A phenylalanine on one strand of the target, a DUF6950 family protein from the Rhizobium/Agrobacterium group, offered an aromatic ring in a site otherwise rich in charged side chains. The binder was a nanobody, and residues are numbered sequentially along each chain, without an antibody scheme. Nothing was assayed: all structures and effects on binding were model predictions.

Target sequence: MMCIEGALRAYVEAAEKQPVVWGESDCSAWAAKWVGAFHGRKLSVPHWRSQVEARQLIAEAGSLAALWTKVLSEYGLQQRYGAPEAGDVGIIETQVAGQVGVIFIHDALVVWRGEPAGARFLRPHPKAIVKVWALI

Starting nanobody: QVQLVESGGGLVQAGGSLRLSCAASGIIFGDYALAWYRQDPGKQRALVARIIDERFNLYDDSVKGRFTISRDNAKNTVHLQMNSLKPEDTAVYYCNADDDEEEKPYWGQGTQVTVSS

The predicted pose of the binder on its target:
């Protein structure tokens, strides 16, 4: 089995060449595909094609974290309450964009897809981490 | 005032090596993701390598195993070690520092790398 860090690096490198497309490679879709690729089966996620549709789905769920909780619990991932580990996915709170979906790399470094393209990196304050789901 | 200054470019024969360096003034590189980009005539700049921290760096497939990006935060520099150079590596190479959260990238003036066959 390829180590998680190696698989994650390859996944991020592929994203550097790709535009962000709502419903296909935005921060939520991209993180969902990472989980699905790692486990060899797709997540069952609602469909969206635009920022407006994404905001409607989030509003219906109550928050992005609530939406992810429903999707990931149905998939069988467990919430992690301790320190995030490489490959885990989660929600962080940002000042500009509100809640965003991320993949954890190491030492609180996270990566996500934000417009217009490529991968973005951040080290959120511990208090900004809303929820974490264990990849394994 | 922020300045990024590249050095180390030039003419080299295929199979040879070059080491590009980029020094910054007006910013502290430790706060930034650092990268090298290349630009071919008439095209957009393309990522060659990016270093996020000492444990996580990214490379374009065409340079993996041949190029190594590194940073020296004490000297406020970033480097690109270019080995096993090919004529296809000929381009202008740019140093880049970016704070992804603020989306305020800084660029150097570029340094020409020319690889003859």
């Amino acid at each position: 089995m390829m180590c998680i860090e190696g698989a994650l690096r390859a996944y991020v490198e592929a994203a550097e060449k790709q535009p962000v497309v709502w419903g296909e490679s935005d921060c939520s879709a991209w993180a969902a595909k990472w989980v699905g690729a790692f486990h060899g089966r797709k997540l069952s996620v609602p469909h969206w094609r635009s920022q407006v549709e994404a905001r409607q789905l989030i509003a219906e769920a109550g928050s992005l974290a609530a939406l992810w909780t429903k999707v990931l619990s149905e998939y069988g991932l467990q919430q992690r309450y301790g320190a995030p580990e490489a490959g885990d996915v989660g929600i962080i709170e940002t000042q500009v964009a509100g809640q965003v979906g991320v993949i954890f790399i190491h030492d609180a470094l996270v990566v996500w897809r934000g417009e217009p393209a490529g991968a973005r990196f951040l080290r959120p304050h511990p208090k900004a981490i809303v929820k974490v789901w264990a990849l394994i | 005032q922020v300045q990024l200054v590249e050095s180390g470019g030039g003419l080299v024969q295929a199979g040879g090596s070059l080491r590009l360096s980029c020094a910054a003034s007006g910013i502290i590189f430790g706060d930034y993701a650092l990268a090298w980009y290349r630009q071919d005539p008439g095209k957009q700049r393309a990522l060659v390598a990016r270093i996020i921290d000492e444990r996580f760096n990214l490379y374009d497939d065409s340079v993996k195993g041949r190029f190594t990006i590194s940073r020296d935060n004490a000297k406020n520099t970033v480097h690109l070690q270019m080995n096993s150079l090919k004529p296809e590596d000929t381009a202008v190479y740019y140093c880049n520092a970016d704070d992804d959260e603020e989306e305020k990238p800084y660029w150097g003036q570029g340094t020409q790398v020319t690889v003859s066959s």

That phenylalanine, target F121, lay against I52, F56 and L58 of the binder's CDR2. This loop and the nearby framework also met a target helix bearing R9, E13, E16 and K17, while CDR3 reached target R120 and L122. Each design was made from, and compared with, the best one so far, called the parent sequence.

With I52Y, the binder was predicted to hold the target far less firmly. The CDR2 isoleucine had rested against target L109 and F121, and the tyrosine design could not be placed reliably on the target. A large ring with a polar tip may have been too much for that hydrophobic spot.

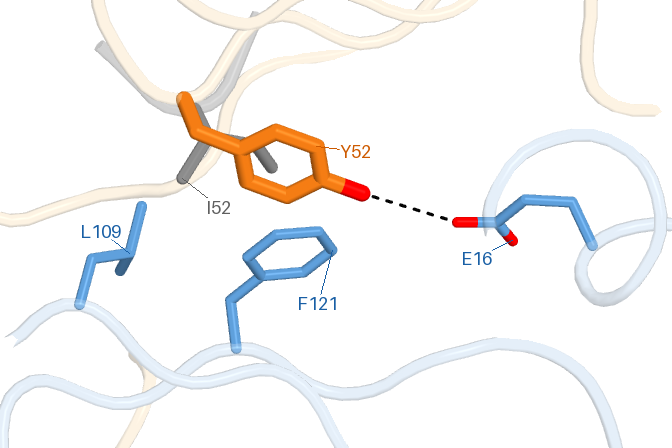
I52Y beside target E16, L109 and F121, with the old side chain gray, the new one orange and target residues blue. Dashes in these pictures mark polar contacts in a single prediction; the text counts only contacts that most of the models share.

Together, D53E and D100N made predicted binding much weaker. Binder D53 had hydrogen-bonded to target H106 and paired with R123, while D100 in CDR3 had touched target R120 and bonded to the backbone of F121. One swap lengthened an acid and the other removed a charge, but no trustworthy complex emerged to show which mattered.

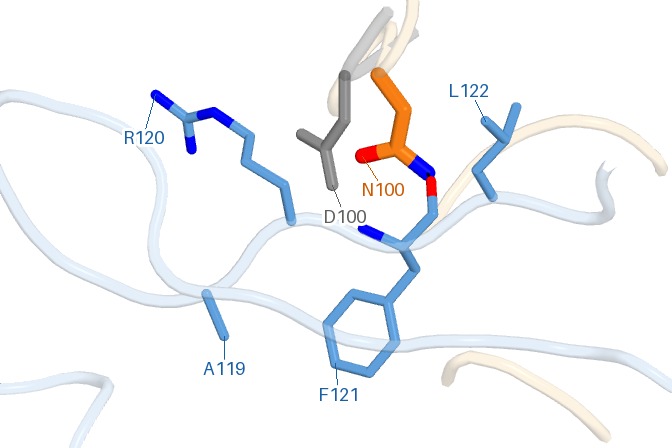
D100N near target A119, R120, F121 and L122.

The CDR2 pair R55H and L58W seemed to hurt modelled binding badly. Binder R55 had formed salt bridges with target E5 and D107, and L58 had nestled among target V12, E13, E16 and F121. The new binding position was uncertain. Histidine may have lacked the reach and charge for those bridges, or tryptophan may have crowded the helix.

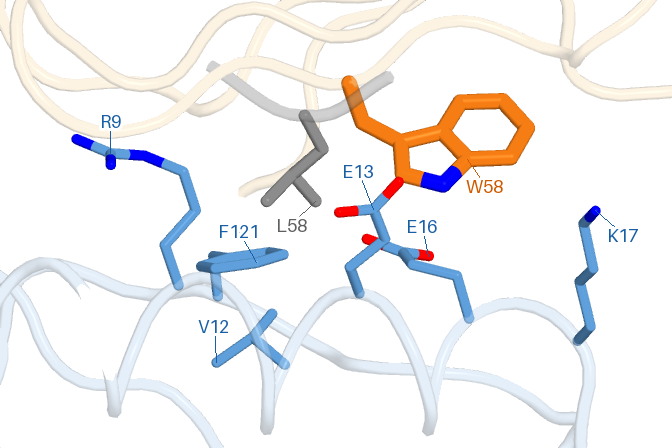
L58W among target R9, V12, E13, E16, K17 and F121.

With L58A alone, the binder was expected to grip less firmly, and the model settled on no dependable arrangement. Alanine's lone methyl group presumably gave up the leucine's packing against the helix and offered nothing in return.

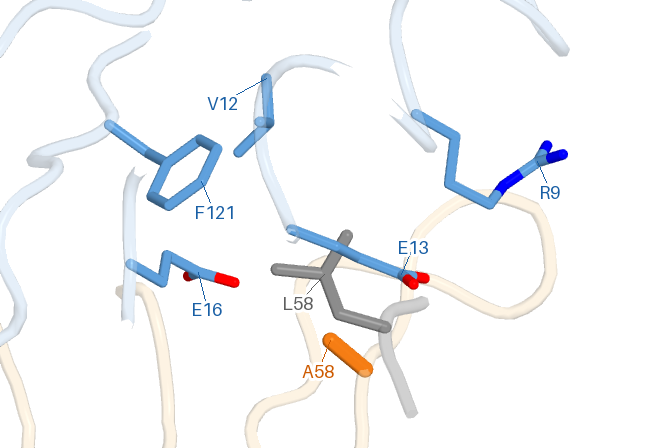
L58A with target R9, V12, E13, E16 and F121.

F56Y made computed binding weaker. This CDR2 ring had sat against target R9, V12, I105 and F121. Tyrosine adds only a hydroxyl, but burying one among largely nonpolar neighbours can be costly. That remained an inference, since the new complex was too uncertain to read.

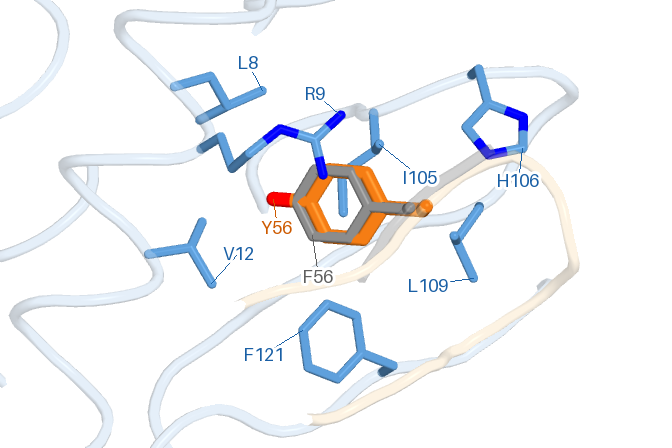
F56Y amid target L8, R9, V12, I105, H106, L109 and F121.

Combining R50G and R55V appeared to do great harm to predicted binding, and left the binder without a credible placement. Both CDR2 arginines had paired with target acids, R50 with E16 and R55 with E5 and D107. Neither glycine nor valine can form a salt bridge, a plausible reason, though the cost could not be divided between the swaps.

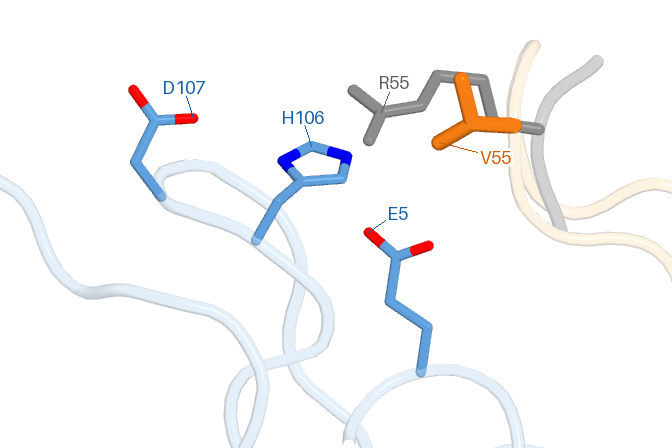
R55V beside target E5, H106 and D107.

With A33P and L58T, the binder held the target more firmly in the model, and this design became the parent sequence. Position 33 in CDR1 made no steady contact before or after. T58 gave up the leucine's contacts with target V12 and F121, but stayed against E13 and E16 and added a hydrogen bond to E16. Binder R50 and D100 also gained backbone-mediated hydrogen bonds with target A119 and R120, respectively. Unlike alanine, threonine offered the acidic helix a polar partner, although proline may also have helped by stiffening its loop.

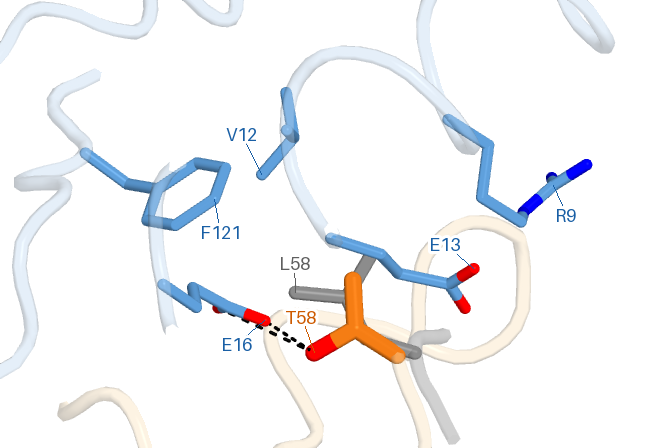
L58T with target R9, V12, E13, E16 and F121.

N57L with E101S weakened predicted binding. In CDR2, L57 made a backbone hydrogen bond to target R9, which the asparagine had only grazed. In CDR3, S101 traded packing against target L122 for a backbone bond to R120. New salt bridges appeared elsewhere, but the one from binder D53 to target R123 vanished, as did the bond from binder R50 to target A119. Such mixed changes gave no clear explanation.

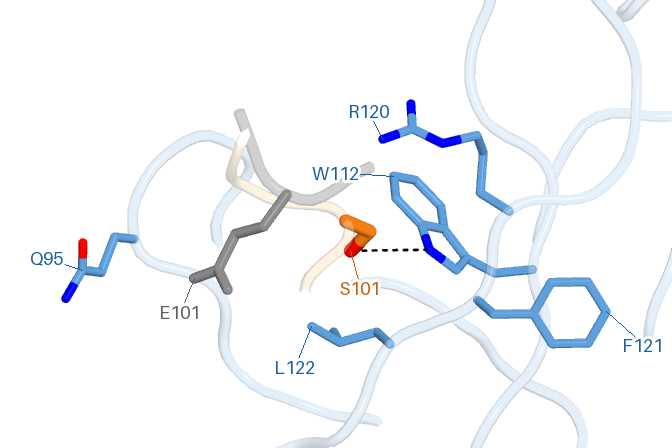
E101S near target Q95, W112, R120, F121 and L122.

D98R seemed to help computed binding and was carried forward. The CDR3 aspartate had made no lasting contact, whereas the longer arginine hydrogen-bonded to the backbone of target A119. Binder R50 lost its own bond there, and T58 and D100 each loosened somewhat. Arginine may simply have been better placed to reach that backbone from position 98.

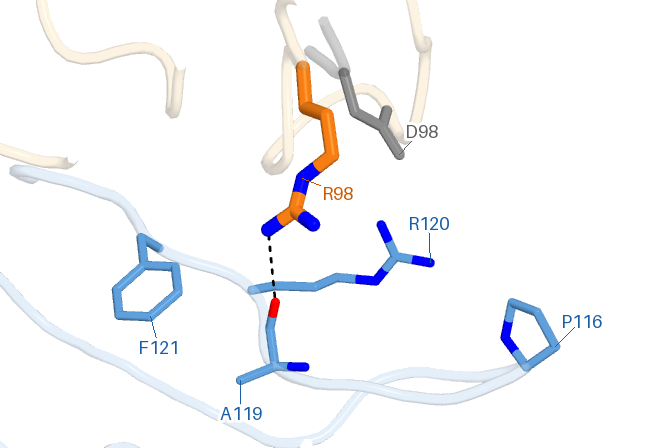
D98R beside target P116, A119, R120 and F121.

With E102Y and P105E in CDR3, the binder was predicted to hold on more firmly, so both joined the parent sequence. Y102 leaned on target Q95, where the glutamate had only brushed the loop, while binder position 105 had no steady contact either way. The ring's broad face may have helped, but its share was not isolated. The gain came even though binder R98 drew near the like charge of target R120 and binder E103 stopped packing there.

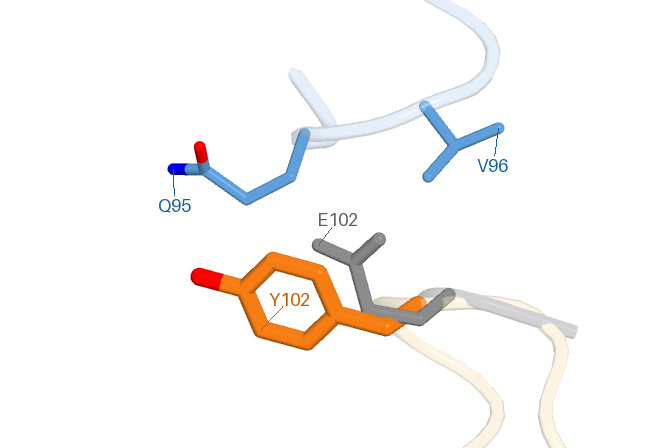
E102Y next to target Q95 and V96.

I52V and N57S made modelled binding stronger, and both CDR2 swaps were kept. V52 still touched target L109 and F121, and S57 made the same backbone hydrogen bond to target R9 that N57 made in the parent sequence. The unchanged contacts did not explain the gain, though they showed that a smaller branched side chain could serve at 52.

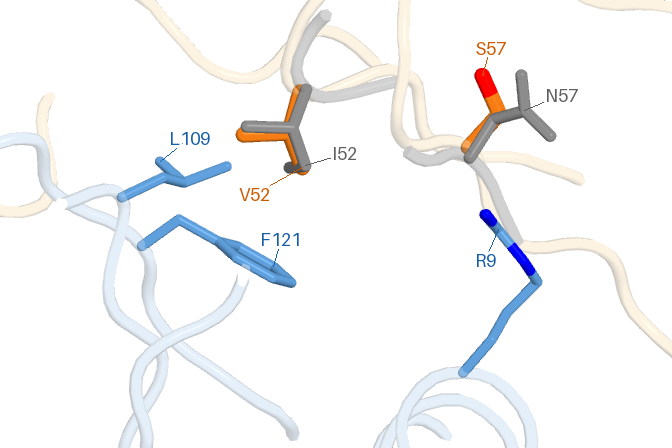
I52V and N57S with target R9, L109 and F121.

T58N plus E101L seemed to damage predicted binding severely. Binder N58 remained against target E13 but lost the hydrogen bond to E16. L101 kept target L122 and exchanged Q95 for T94 and V96, while its neighbour Y102 also slid from Q95 to V96. The missing bond or the rearranged CDR3 could have been responsible, and the new hydrophobic contacts evidently did not compensate.

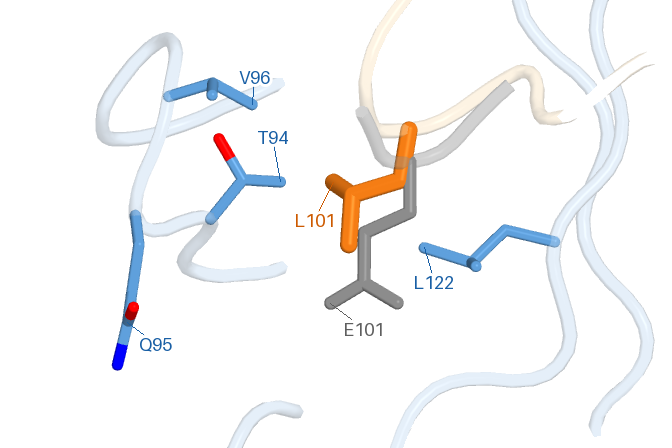
E101L among target T94, Q95, V96 and L122.

With D100E and E101D, the binder's computed hold was less firm. E100 preserved the salt bridge to target R120 and reached W112, but lost the bond to the F121 backbone. The shorter D101 only skimmed target Q95 and L122, and binder Y102 let go of Q95. Since charge was unchanged, side-chain length probably mattered at one or both positions.

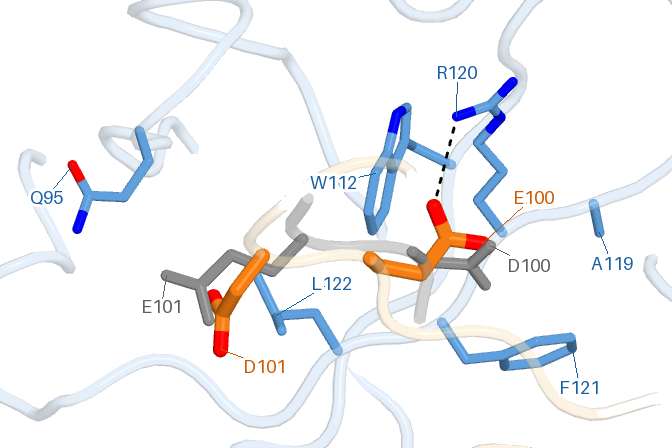
D100E and E101D near target Q95, W112, A119, R120, F121 and L122.

D100F with E103D left predicted binding about the same, and the parent sequence stayed. F100 lay against target R120 and F121 without the aspartate's salt bridge or hydrogen bond, and binder R98 lost its bond to target A119. Meanwhile, position 103 left target V96 to form a salt bridge with R120. The relocated charge pair and the ring's packing may have offset the losses.

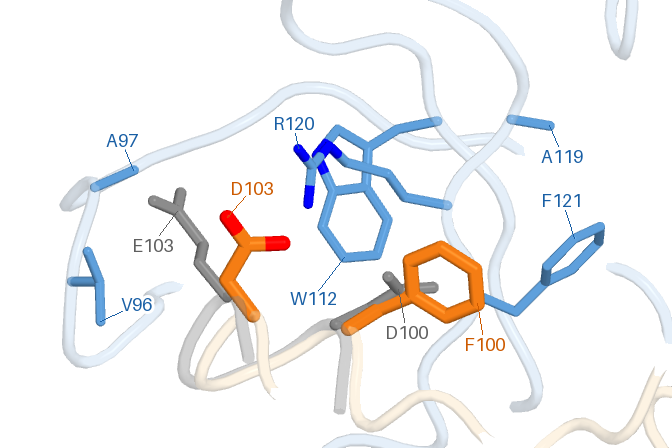
D100F and E103D with target V96, A97, W112, A119, R120 and F121.

D53W together with D100G appeared to hurt binding greatly in the model. W53 spread over target L109, L122 and R123, but gave up the aspartate's polar links to H106 and R123. G100 scarcely met the target, losing its bonds to R120 and F121. Binder V52, R55 and R98 also lost contacts, suggesting that added bulk or a looser CDR3 had disturbed the wider interface.

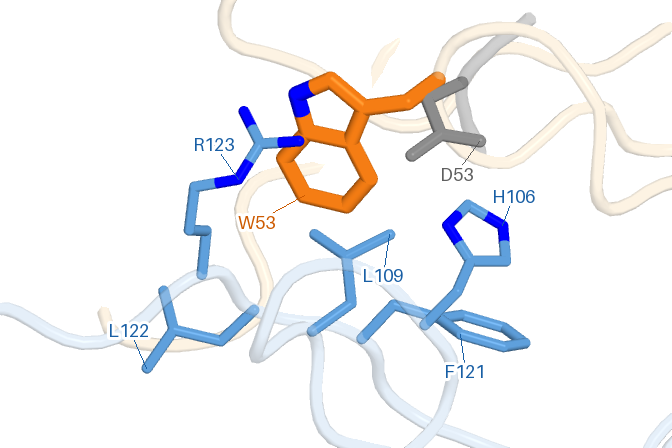
D53W beside target H106, L109, F121, L122 and R123.

With F56Y and Y102F, the binder was expected to hold the target less firmly. Y56 kept target R9, I105 and F121 but lost V12, and target E16 lost both its salt bridge to binder R50 and its contact with L47. F102 retained target Q95 and added V96. Because F56Y alone had also been unfavorable in an earlier background, it was the likelier cause.

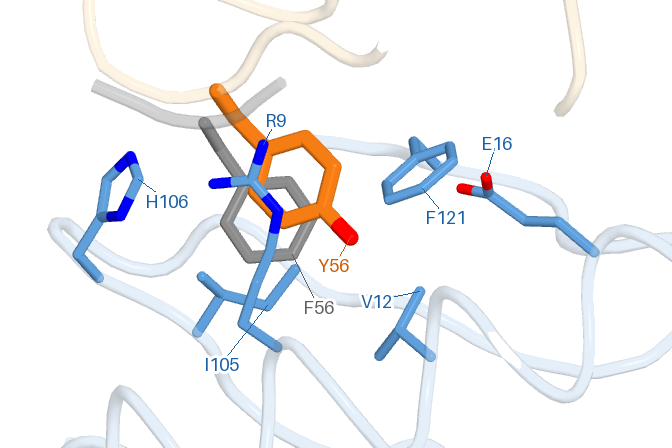
F56Y among target R9, V12, E16, I105, H106 and F121.

The best design overall carried A33P, I52V, N57S, L58T, D98R, E102Y and P105E. It was predicted to bind far better than the starting nanobody, with a confidently modelled interface.

Final sequence: QVQLVESGGGLVQAGGSLRLSCAASGIIFGDYPLAWYRQDPGKQRALVARIVDERFSTYDDSVKGRFTISRDNAKNTVHLQMNSLKPEDTAVYYCNARDDEYEKEYWGQGTQVTVSS

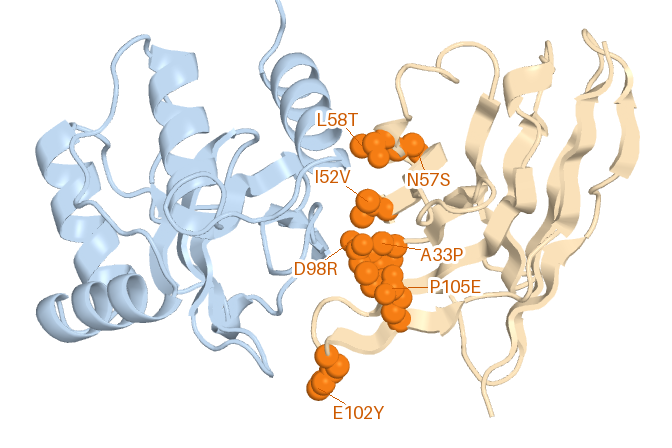
The whole final complex, with the target pale blue, the binder pale orange and side chains that differ from the start as orange spheres.

For this target, the predictions favored a compact hydrophobic centre around its F121: valine or isoleucine at binder position 52 and phenylalanine at 56, with P33 alongside in the final model. Along the target helix, they favored threonine at binder position 58, bonding to E16, and retained the salt bridges from binder R50, D61 and K64 to target E16, K17 and E13, respectively. Binder D53 and R55 supplied matching charges for target R123 and D107.

In CDR3, the predictions favored arginine at 98 for the target's A119 backbone, an acid within reach of target R120, and glutamate at 101 and an aromatic ring at 102 against target Q95. Aspartate at 100 supplied that acid and also bonded to the target's F121 backbone, though phenylalanine was tolerated there alongside D103. The clearest things to avoid were tyrosine at 52 or 56 and alanine at 58. Paired swaps also argued, less directly, against removing the CDR2 arginines, placing tryptophan at 53 or 58, or changing the lengths of the acids at 53, 100 and 101.